The binder covers a surface of the target with two characters: a greasy hollow lined by aromatic and aliphatic side chains, and around it a rim rich in lysine, with a few acids among the positive charges. The target is a holo-[acyl-carrier-protein] synthase from an unclassified gammaproteobacterium, and the sequence shown may be one domain of it. Enzymes of this family attach the phosphopantetheine arm to acyl carrier proteins.

Every structure and every change in binding described here was computed by a model that scores predicted interfaces; none was measured.

Target sequence: MIYGVGTDICKLSRIESMKSLDAFAEKILSDNEKKIFSSKDETQKIKFLGLQFAAKEAFVKALGTGFKKPMMPNQISVLRNDEGKPIIEFDESIKSFINDLGIKSSHVSLSDDGGYAVAFVILEA

Starting binder, 85 residues: MSAAEREAATYLYRALRRQEEVLREEGPDAAEDYVKGEQFELIAMIQDDMDDLQELLSEMGDVADGRRPNSELPGIVERAREVLQ

Here is the predicted structure of the unmutated complex.
């Protein structure tokens, strides 16, 4: 049964114009995502941040909340499986919170074009 | 309150006041767009241990995204001002 759906669109120029991409990355990326981020060139970093942020915003929209304790953006990882498909993983610290809401699975789709990153998330109970 | 927390609180208060102005003068779609532009720097500035600011930032987004009514925004702005006192 669908618990919720969420979408978010991120204008990449807003990320590009930030005083410090590294400060933003530190706040929103998990440790595993930071490893991926650090390997990218400048243009790819902006796109990566836009996609990851849009995915995390879409996730909390599907949840019906915003980011607030106990759940923060860097406790969610949006990664690629061996086939290149985007997947969502939760830090151990928030797994019981997610389970207590009755969420059994999550799905994410990502795209970027024309200077925008978009994410769509479905949560199933 | 630390210097970093005061700086973040000041920026958040100014952004919330601007959100309120944009909402009044240009409507809720424009206010949402304004918040989407400001949220990146606010996220970077507001540390995880700044509980009051984290809550206010979350409420700012909730109003902008339609999860909380626009009528709550003046109260949120006032609470941000009170954090600075």
């Amino acid at each position: 049964m669908i618990y919720g759906v969420g979408t978010d669109i991120c204008k990449l120029s807003r990320i590009e114009s930030m005083k410090s991409l590294d400060a933003f990355a530190e706040k929103i990326l998990s440790d595993n995502e930071k490893k991926i981020f650090s390997s990218k060139d400048e243009t790819q970093k902006i796109k990566f941040l836009g996609l990851q942020f849009a995915a995390k915003e879409a996730f909390v929209k599907a949840l019906g909340t915003g980011f607030k304790k106990p759940m923060m953006p860097n406790q969610i990882s949006v990664l690629r499986n061996d086939e290149g498909k985007p997947i969502i993983e939760f830090d151990e610290s928030i797994k019981s919170f997610i389970n207590d809401l009755g969420i059994k699975s999550s799905h994410v789709s990502l795209s970027d074009d024309g200077g925008y990153a978009v994410a769509f998330v479905i949560l199933e109970a | 309150m630390s210097a970093a927390e005061r700086e973040a609180a000041t920026y958040l208060y100014r952004a919330l006041r601007r959100q309120e102005e944009v909402l009044r003068e240009e409507g809720p779609d424009a206010a949402e767009d304004y918040v989407k532009g400001e949220q990146f720097e606010l996220i970077a500035m507001i540390q995880d241990d700044m509980d009051d600011l984290q809550e206010l930032l979350s409420e700012m987004g909730d109003v902008a995204d339609g999860r909380r009514p626009n009528s709550e925004l003046p109260g949120i702005v006032e609470r941000a001002r009170e954090v600075l006192q």

In the starting design, helix 2 of the binder lay across the hollow. Its F40 sat among the target's C10, R14, I15, M18, F24 and F53, with binder I43 beside it on F24 and F53. Around them, binder D33 paired with target R14, K36 with D8, D48 with K27, and D51 with K69. Each round made two replacements in the reference, the best design so far.

### Round 1: I43F + D51K

This pair was predicted to impair binding, so the starting design stayed the reference. On helix 2, F43 still packed on the target's F24 and F53 and added P73, but the binder's backbone hydrogen bond to K27 was gone. On helix 3, D51 had formed a salt bridge with target K69, and K51 held no lasting contact. The likelier problem is that second change, since lysine would repel lysine, though the pair was not separated.

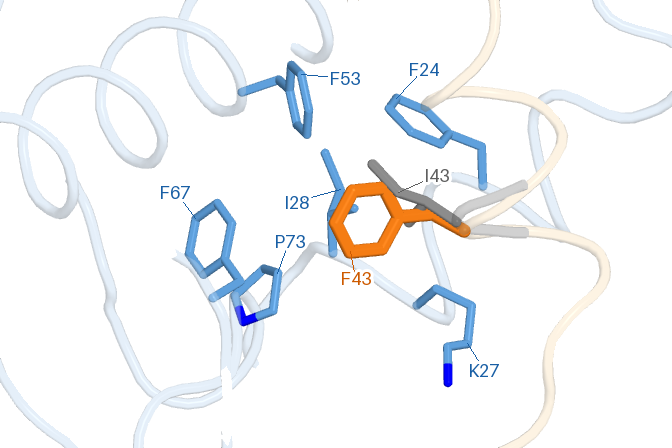
I43F on the binder, with the old side chain in gray, the new one in orange and target residues F24, K27, I28, F53, F67 and P73 in blue. In every panel, a dashed line is a polar contact in that particular model; the text counts only contacts that most of the models share.

### Round 2: D48R + R67Y

Computed binding went down sharply, and the reference did not change. D48, in the loop after helix 2, had bridged to target K27 and made a backbone hydrogen bond to K69. R67, in the loop after helix 3, had packed on T65. With both replaced, the model could not settle on a placement for the binder, so there are no new contacts to read. An arginine facing K27 and K69 would plausibly be repelled.

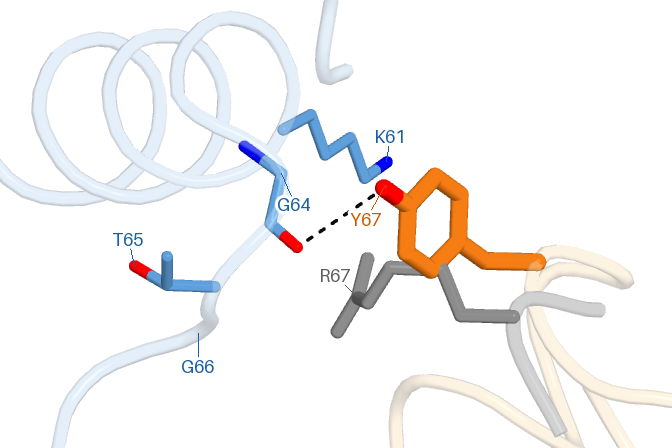
R67Y on the binder, near target residues K61, G64, T65 and G66.

### Round 3: G61K + E82A

This pair was predicted to improve binding, and both replacements were carried forward into a new reference. On helix 3, G61 had made no lasting contact; K61 formed a salt bridge with the target's E57. Binder D51 also packed on K69. Position 82, on helix 4, had no lasting contact before or after. The new pairing of opposite charges is therefore the more likely source of the gain, but E82A was never tested alone.

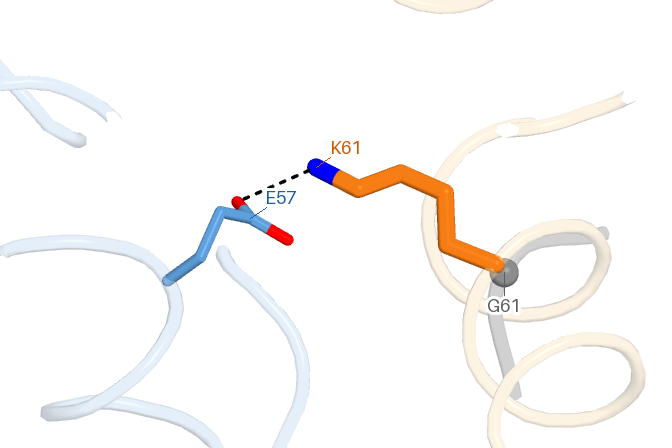
G61K on the binder, facing target residue E57.

### Round 4: K36E + D48N

The pair was predicted to destabilize the complex by a wide margin, and the reference stood. K36, on helix 2, had formed a salt bridge with target D8, despite lying near the like-charged K61 of the target. E36 kept no lasting contact, and neither did N48, where D48 had lightly touched K27, K69, M72 and N74. The whole pose shifted as well. Glutamate facing D8 would set acid against acid, which probably contributed.

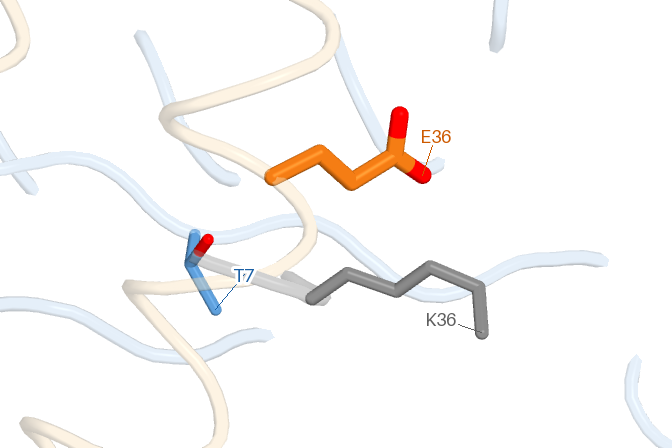
K36E, with the old binder laid onto the new pose, near target residue T7.

### Round 5: E41L + D62N

Binding was predicted to be greatly impaired, so nothing was carried forward. E41, on helix 2, had packed on the target's M18 and used its side chain to hydrogen-bond the backbone of K19. L41 held neither contact. On helix 3, position 62 made only slight contact near G66 with either residue. The loss probably lies mostly at position 41, because leucine cannot make that hydrogen bond.

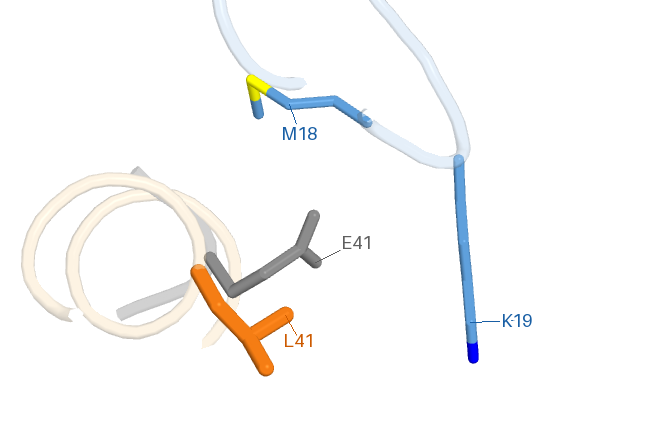
E41L on the binder, near target residues M18 and K19.

### Round 6: I43D + K61N

Computed binding fell a long way, and the reference was kept. I43 had packed on the target's F24 and F53, while K61 had paired with E57. The variant gave no placement the model could trust, so its contacts are unknown. A charged aspartate is a poor match for two phenylalanines, and asparagine cannot replace lysine's charge. Either change could have contributed, and the round does not say how much.

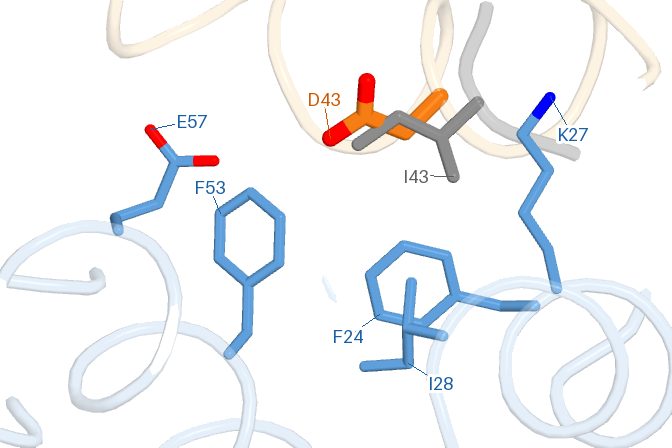
I43D on the binder, near target residues F24, K27, I28, F53 and E57.

### Round 7: F40L + E41R

These neighbors on helix 2 were predicted to destabilize the complex strongly when replaced together. The reference held. F40 had filled the hollow between the target's C10, R14, I15, M18, F24 and F53; E41 had held M18 and the backbone of K19. No dependable pose emerged for the variant. Leucine is smaller and lacks the aromatic ring, and arginine puts a positive charge beside K19, so both are reasonable suspects.

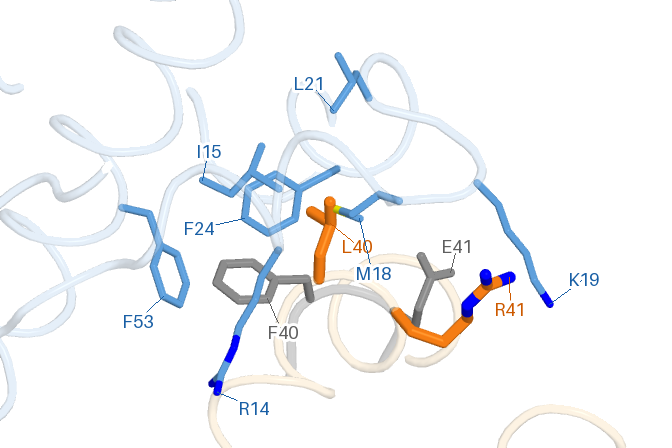
F40L + E41R, with the variant laid onto the earlier design's pose, near target residues R14, I15, M18, K19, L21, F24 and F53.

### Round 8: A44K + D51N

The prediction was again a large loss of binding, and neither replacement was kept. A44, on helix 2, had sat snugly against the target's A23. D51, on helix 3, had both packed on K69 and formed a salt bridge with it. The model found no reliable placement for the variant. A long, charged lysine probably fits badly where a small alanine met another alanine, while asparagine gives up the charge that K69 had paired with.

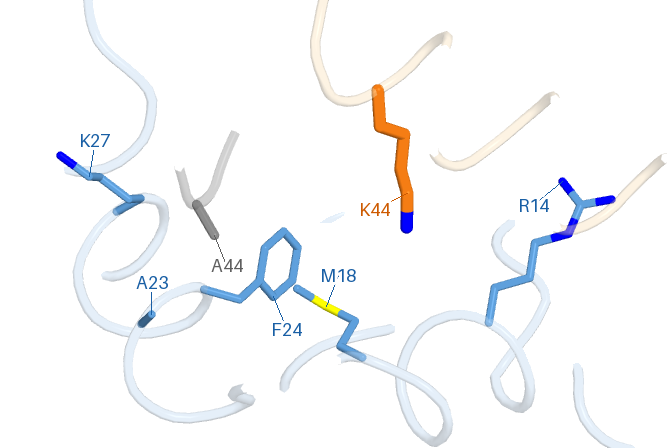
A44K, with the variant laid onto the earlier design's pose, near target residues R14, M18, A23, F24 and K27.

### Round 9: Q47D + S58A

Computed binding went up, and both replacements joined G61K and E82A in a new reference. Q47, in the loop after helix 2, had only brushed K27; D47 packed on it and formed a salt bridge. Nearby, the binder gained backbone hydrogen bonds from A44 to K27 and from D48 to K69, and D48 also hydrogen-bonded N74. D51 stopped packing on K69. On helix 3, position 58 made only slight contact before and after, so the new charge pair at 47 is the likelier benefit, though it was not isolated.

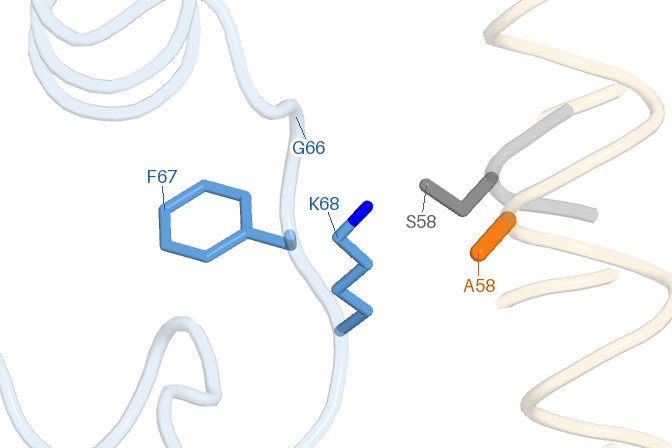
S58A on the binder, near target residues G66, F67 and K68.

### Round 10: I46M + Q54M

Together these were predicted to impair binding, and the reference remained. In the loop, M46 gained a backbone hydrogen bond to K27, where I46 had made slight contact. On helix 3, position 54 moved its packing from the target's M72 to F67. Some contacts appeared elsewhere, including a salt bridge from binder D65 to K61. But A44 lost its packing on A23 and F24 and its backbone bond to K27, which may have outweighed the gains.

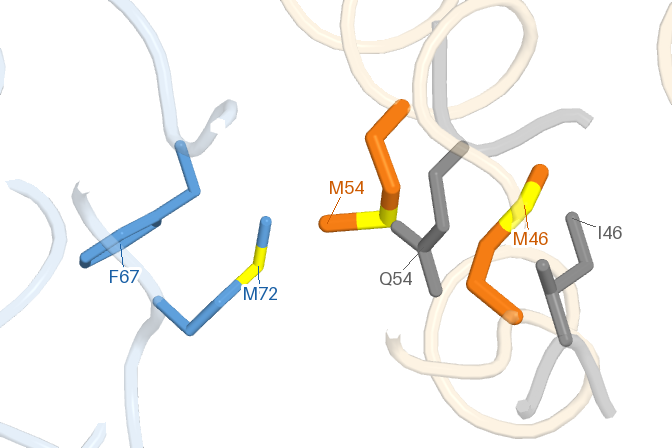
Q54M and I46M on the binder, near target residues F67 and M72.

### Round 11: D33L + E41P

The complex was predicted to be less stable with this pair, so the reference did not move. D33, on helix 2, had formed a salt bridge with R14; L33 only grazed it. E41 had packed on K19 and hydrogen-bonded its backbone, and P41 kept no lasting contact. Q54 also lost its packing on M72. Leucine has no charge to offer R14, and proline usually disturbs a helix, so both changes may have hurt.

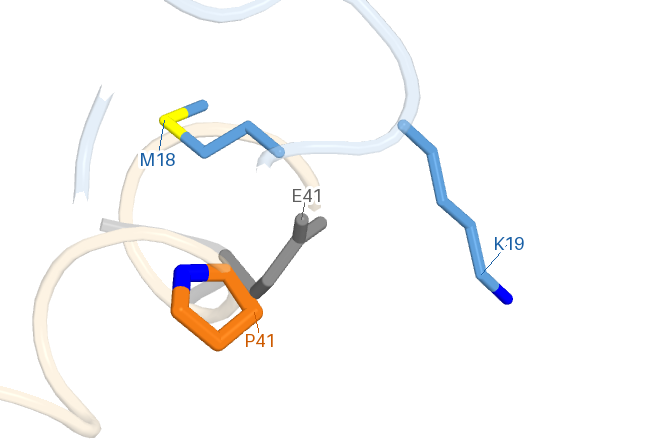
E41P on the binder, near target residues M18 and K19.

### Round 12: D48W + D62N

Binding was predicted to be impaired, and the reference was retained. W48 packed on the target's M72 and P73, but the backbone hydrogen bond to K69 and the bond to N74 were lost. D47 stopped packing on K27, and Q54 on M72. N62 lost the slight touch D62 had made. New hydrogen bonds from E41 to S20 did not rescue the prediction. Tryptophan's greasy contact was probably a poor exchange for the polar ones.

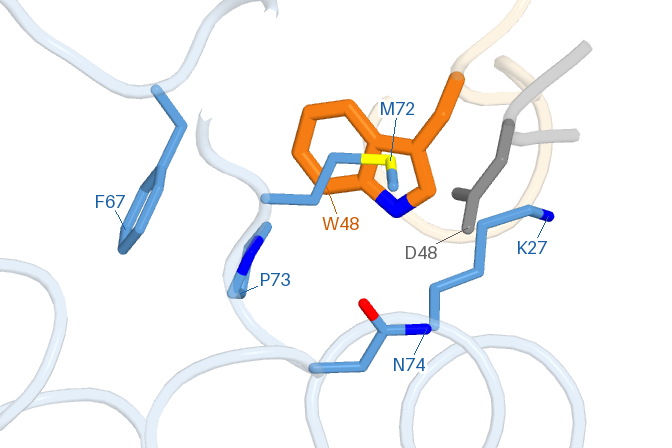
D48W on the binder, near target residues K27, F67, M72, P73 and N74.

### Round 13: Q39L + D65L

Computed binding went down, and the reference was unchanged. Q39, on helix 2, had packed on the target's F53, but L39 made no lasting contact. On helix 3, D65 had sat near the like-charged E57, and L65 removed that clash. Elsewhere, K36 lost its salt bridge with D8, which may explain part of the decline. Why a greasy leucine failed to stay on F53 is not clear from the contacts.

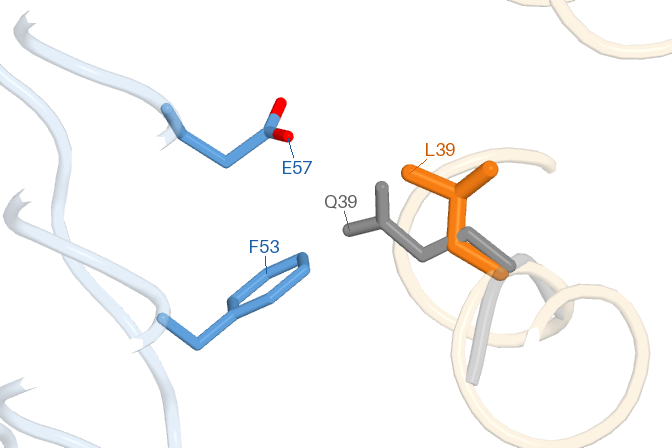
Q39L on the binder, near target residues F53 and E57.

### Round 14: Q39N + D51S

The pair was predicted to destabilize the complex severely, and neither replacement was adopted. N39 only grazed F53 and E57, where Q39 had packed on F53. S51 only grazed K69, where D51 had held a salt bridge. The backbone bond from D48 to K69 and the packing of Q54 on M72 went too. The missing charge at 51 is a plausible cause, alongside the shorter side chain at 39.

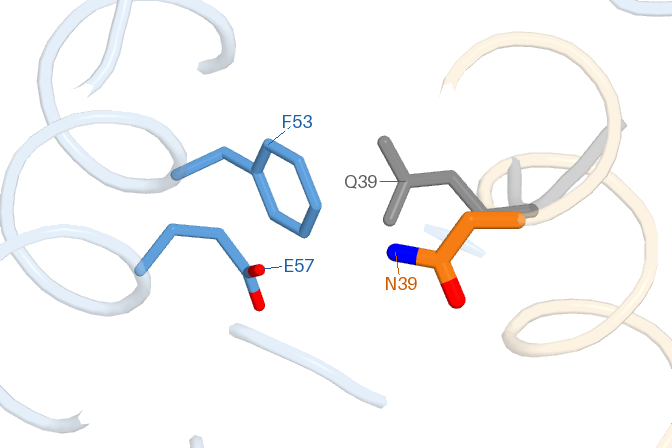
Q39N on the binder, near target residues F53 and E57.

### Round 15: E41D + D65F

Binding was predicted to be about the same, so the reference stayed in place. D41 kept the hydrogen bond to the backbone of K19 and packed on both M18 and K19. F65 lightly touched E57, in place of the like charge of D65. Aspartate is also an acid, which probably explains why position 41 kept its contacts.

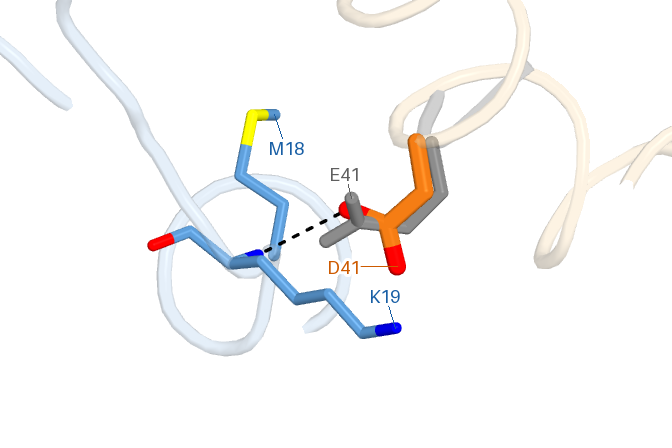
E41D on the binder, near target residues M18 and K19.

### Round 16: F40N + E41F

A large loss was predicted, and the reference was left as it was. The pair removed the phenylalanine from the hollow and put one next door, in place of the acid at K19. No confident arrangement came out of the model. Asparagine is small and polar, so it would be expected to fill a greasy hollow poorly; the share due to E41F is unknown.

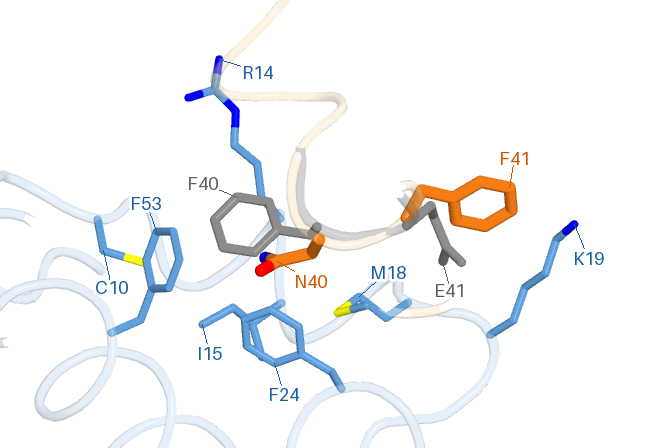
F40N + E41F, with the variant laid onto the earlier design's pose, near target residues C10, R14, I15, M18, K19, F24 and F53.

### Round 17: Q39V + D62E

This pair was predicted to impair binding, and nothing was carried forward. V39 only grazed F53. E62 gained a hydrogen bond to the backbone of G66, and R67 gained one to the backbone of T65. Against that, K36 lost its salt bridge with D8, and D48 its backbone bond to K69. Those losses may have outweighed the gains.

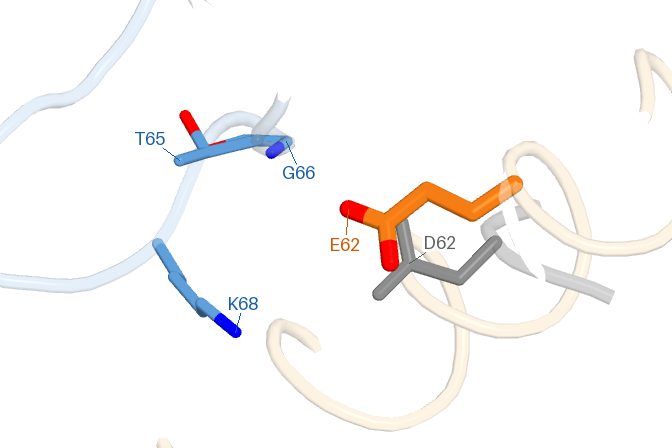
D62E on the binder, near target residues T65, G66 and K68.

### Round 18: G37Q + D49Y

Computed binding dropped steeply, and the reference kept its place. G37, on helix 2, had only touched R14, and D49, in the loop, had only touched K69. The variant had no trustworthy pose. Such slight contacts do not explain so large a loss; added bulk at one or both sites is a possible reason.

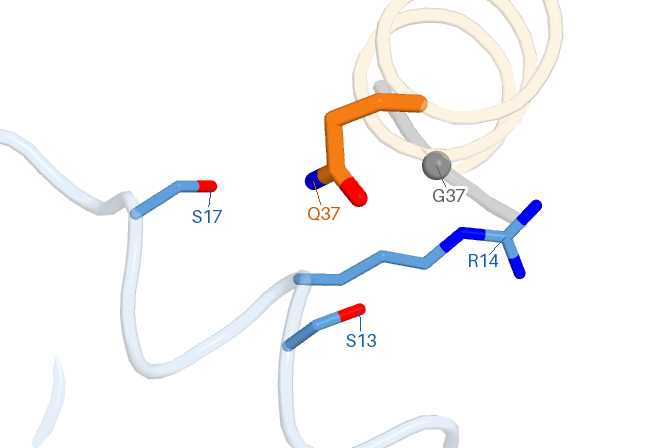
G37Q, with the variant laid onto the earlier design's pose, near target residues S13, R14 and S17.

### What this surface asks for

The best design overall was the reference set in round 9, carrying G61K, E82A, Q47D and S58A. It was predicted to bind far better than the start, with a confident interface.

Final binder: MSAAEREAATYLYRALRRQEEVLREEGPDAAEDYVKGEQFELIAMIDDDMDDLQELLAEMKDVADGRRPNSELPGIVERARAVLQ

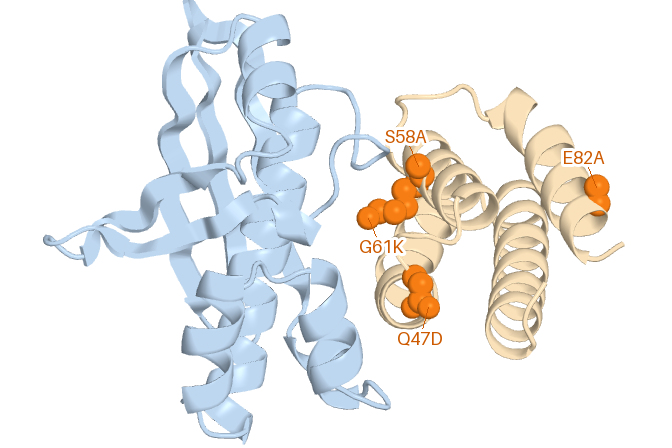
The whole final complex, with the target in pale blue, the binder in pale orange and the side chains that differ from the start as orange spheres.

The predictions favor a greasy center on helix 2. Position 40 appears to want phenylalanine, position 43 isoleucine, and position 44 something small. Q39 did better than leucine, asparagine or valine, though each came with a partner.

Around that center, they favor matched charges: acids at 33, 47 and 51 for the target's R14, K27 and K69, and lysines at 36 and 61 for D8 and E57. Position 41 suits an acid that reaches the backbone of K19; aspartate served about as well as glutamate there. D48 is best left alone, since arginine, asparagine and tryptophan all came with losses.

The things to avoid are positive charge facing the lysine rim, polar or undersized residues in the hollow, and perhaps bulk at G37. Position 65 looks more tolerant, while 62 remains unclear. Because replacements came in pairs, these are leanings of a model, not proven rules.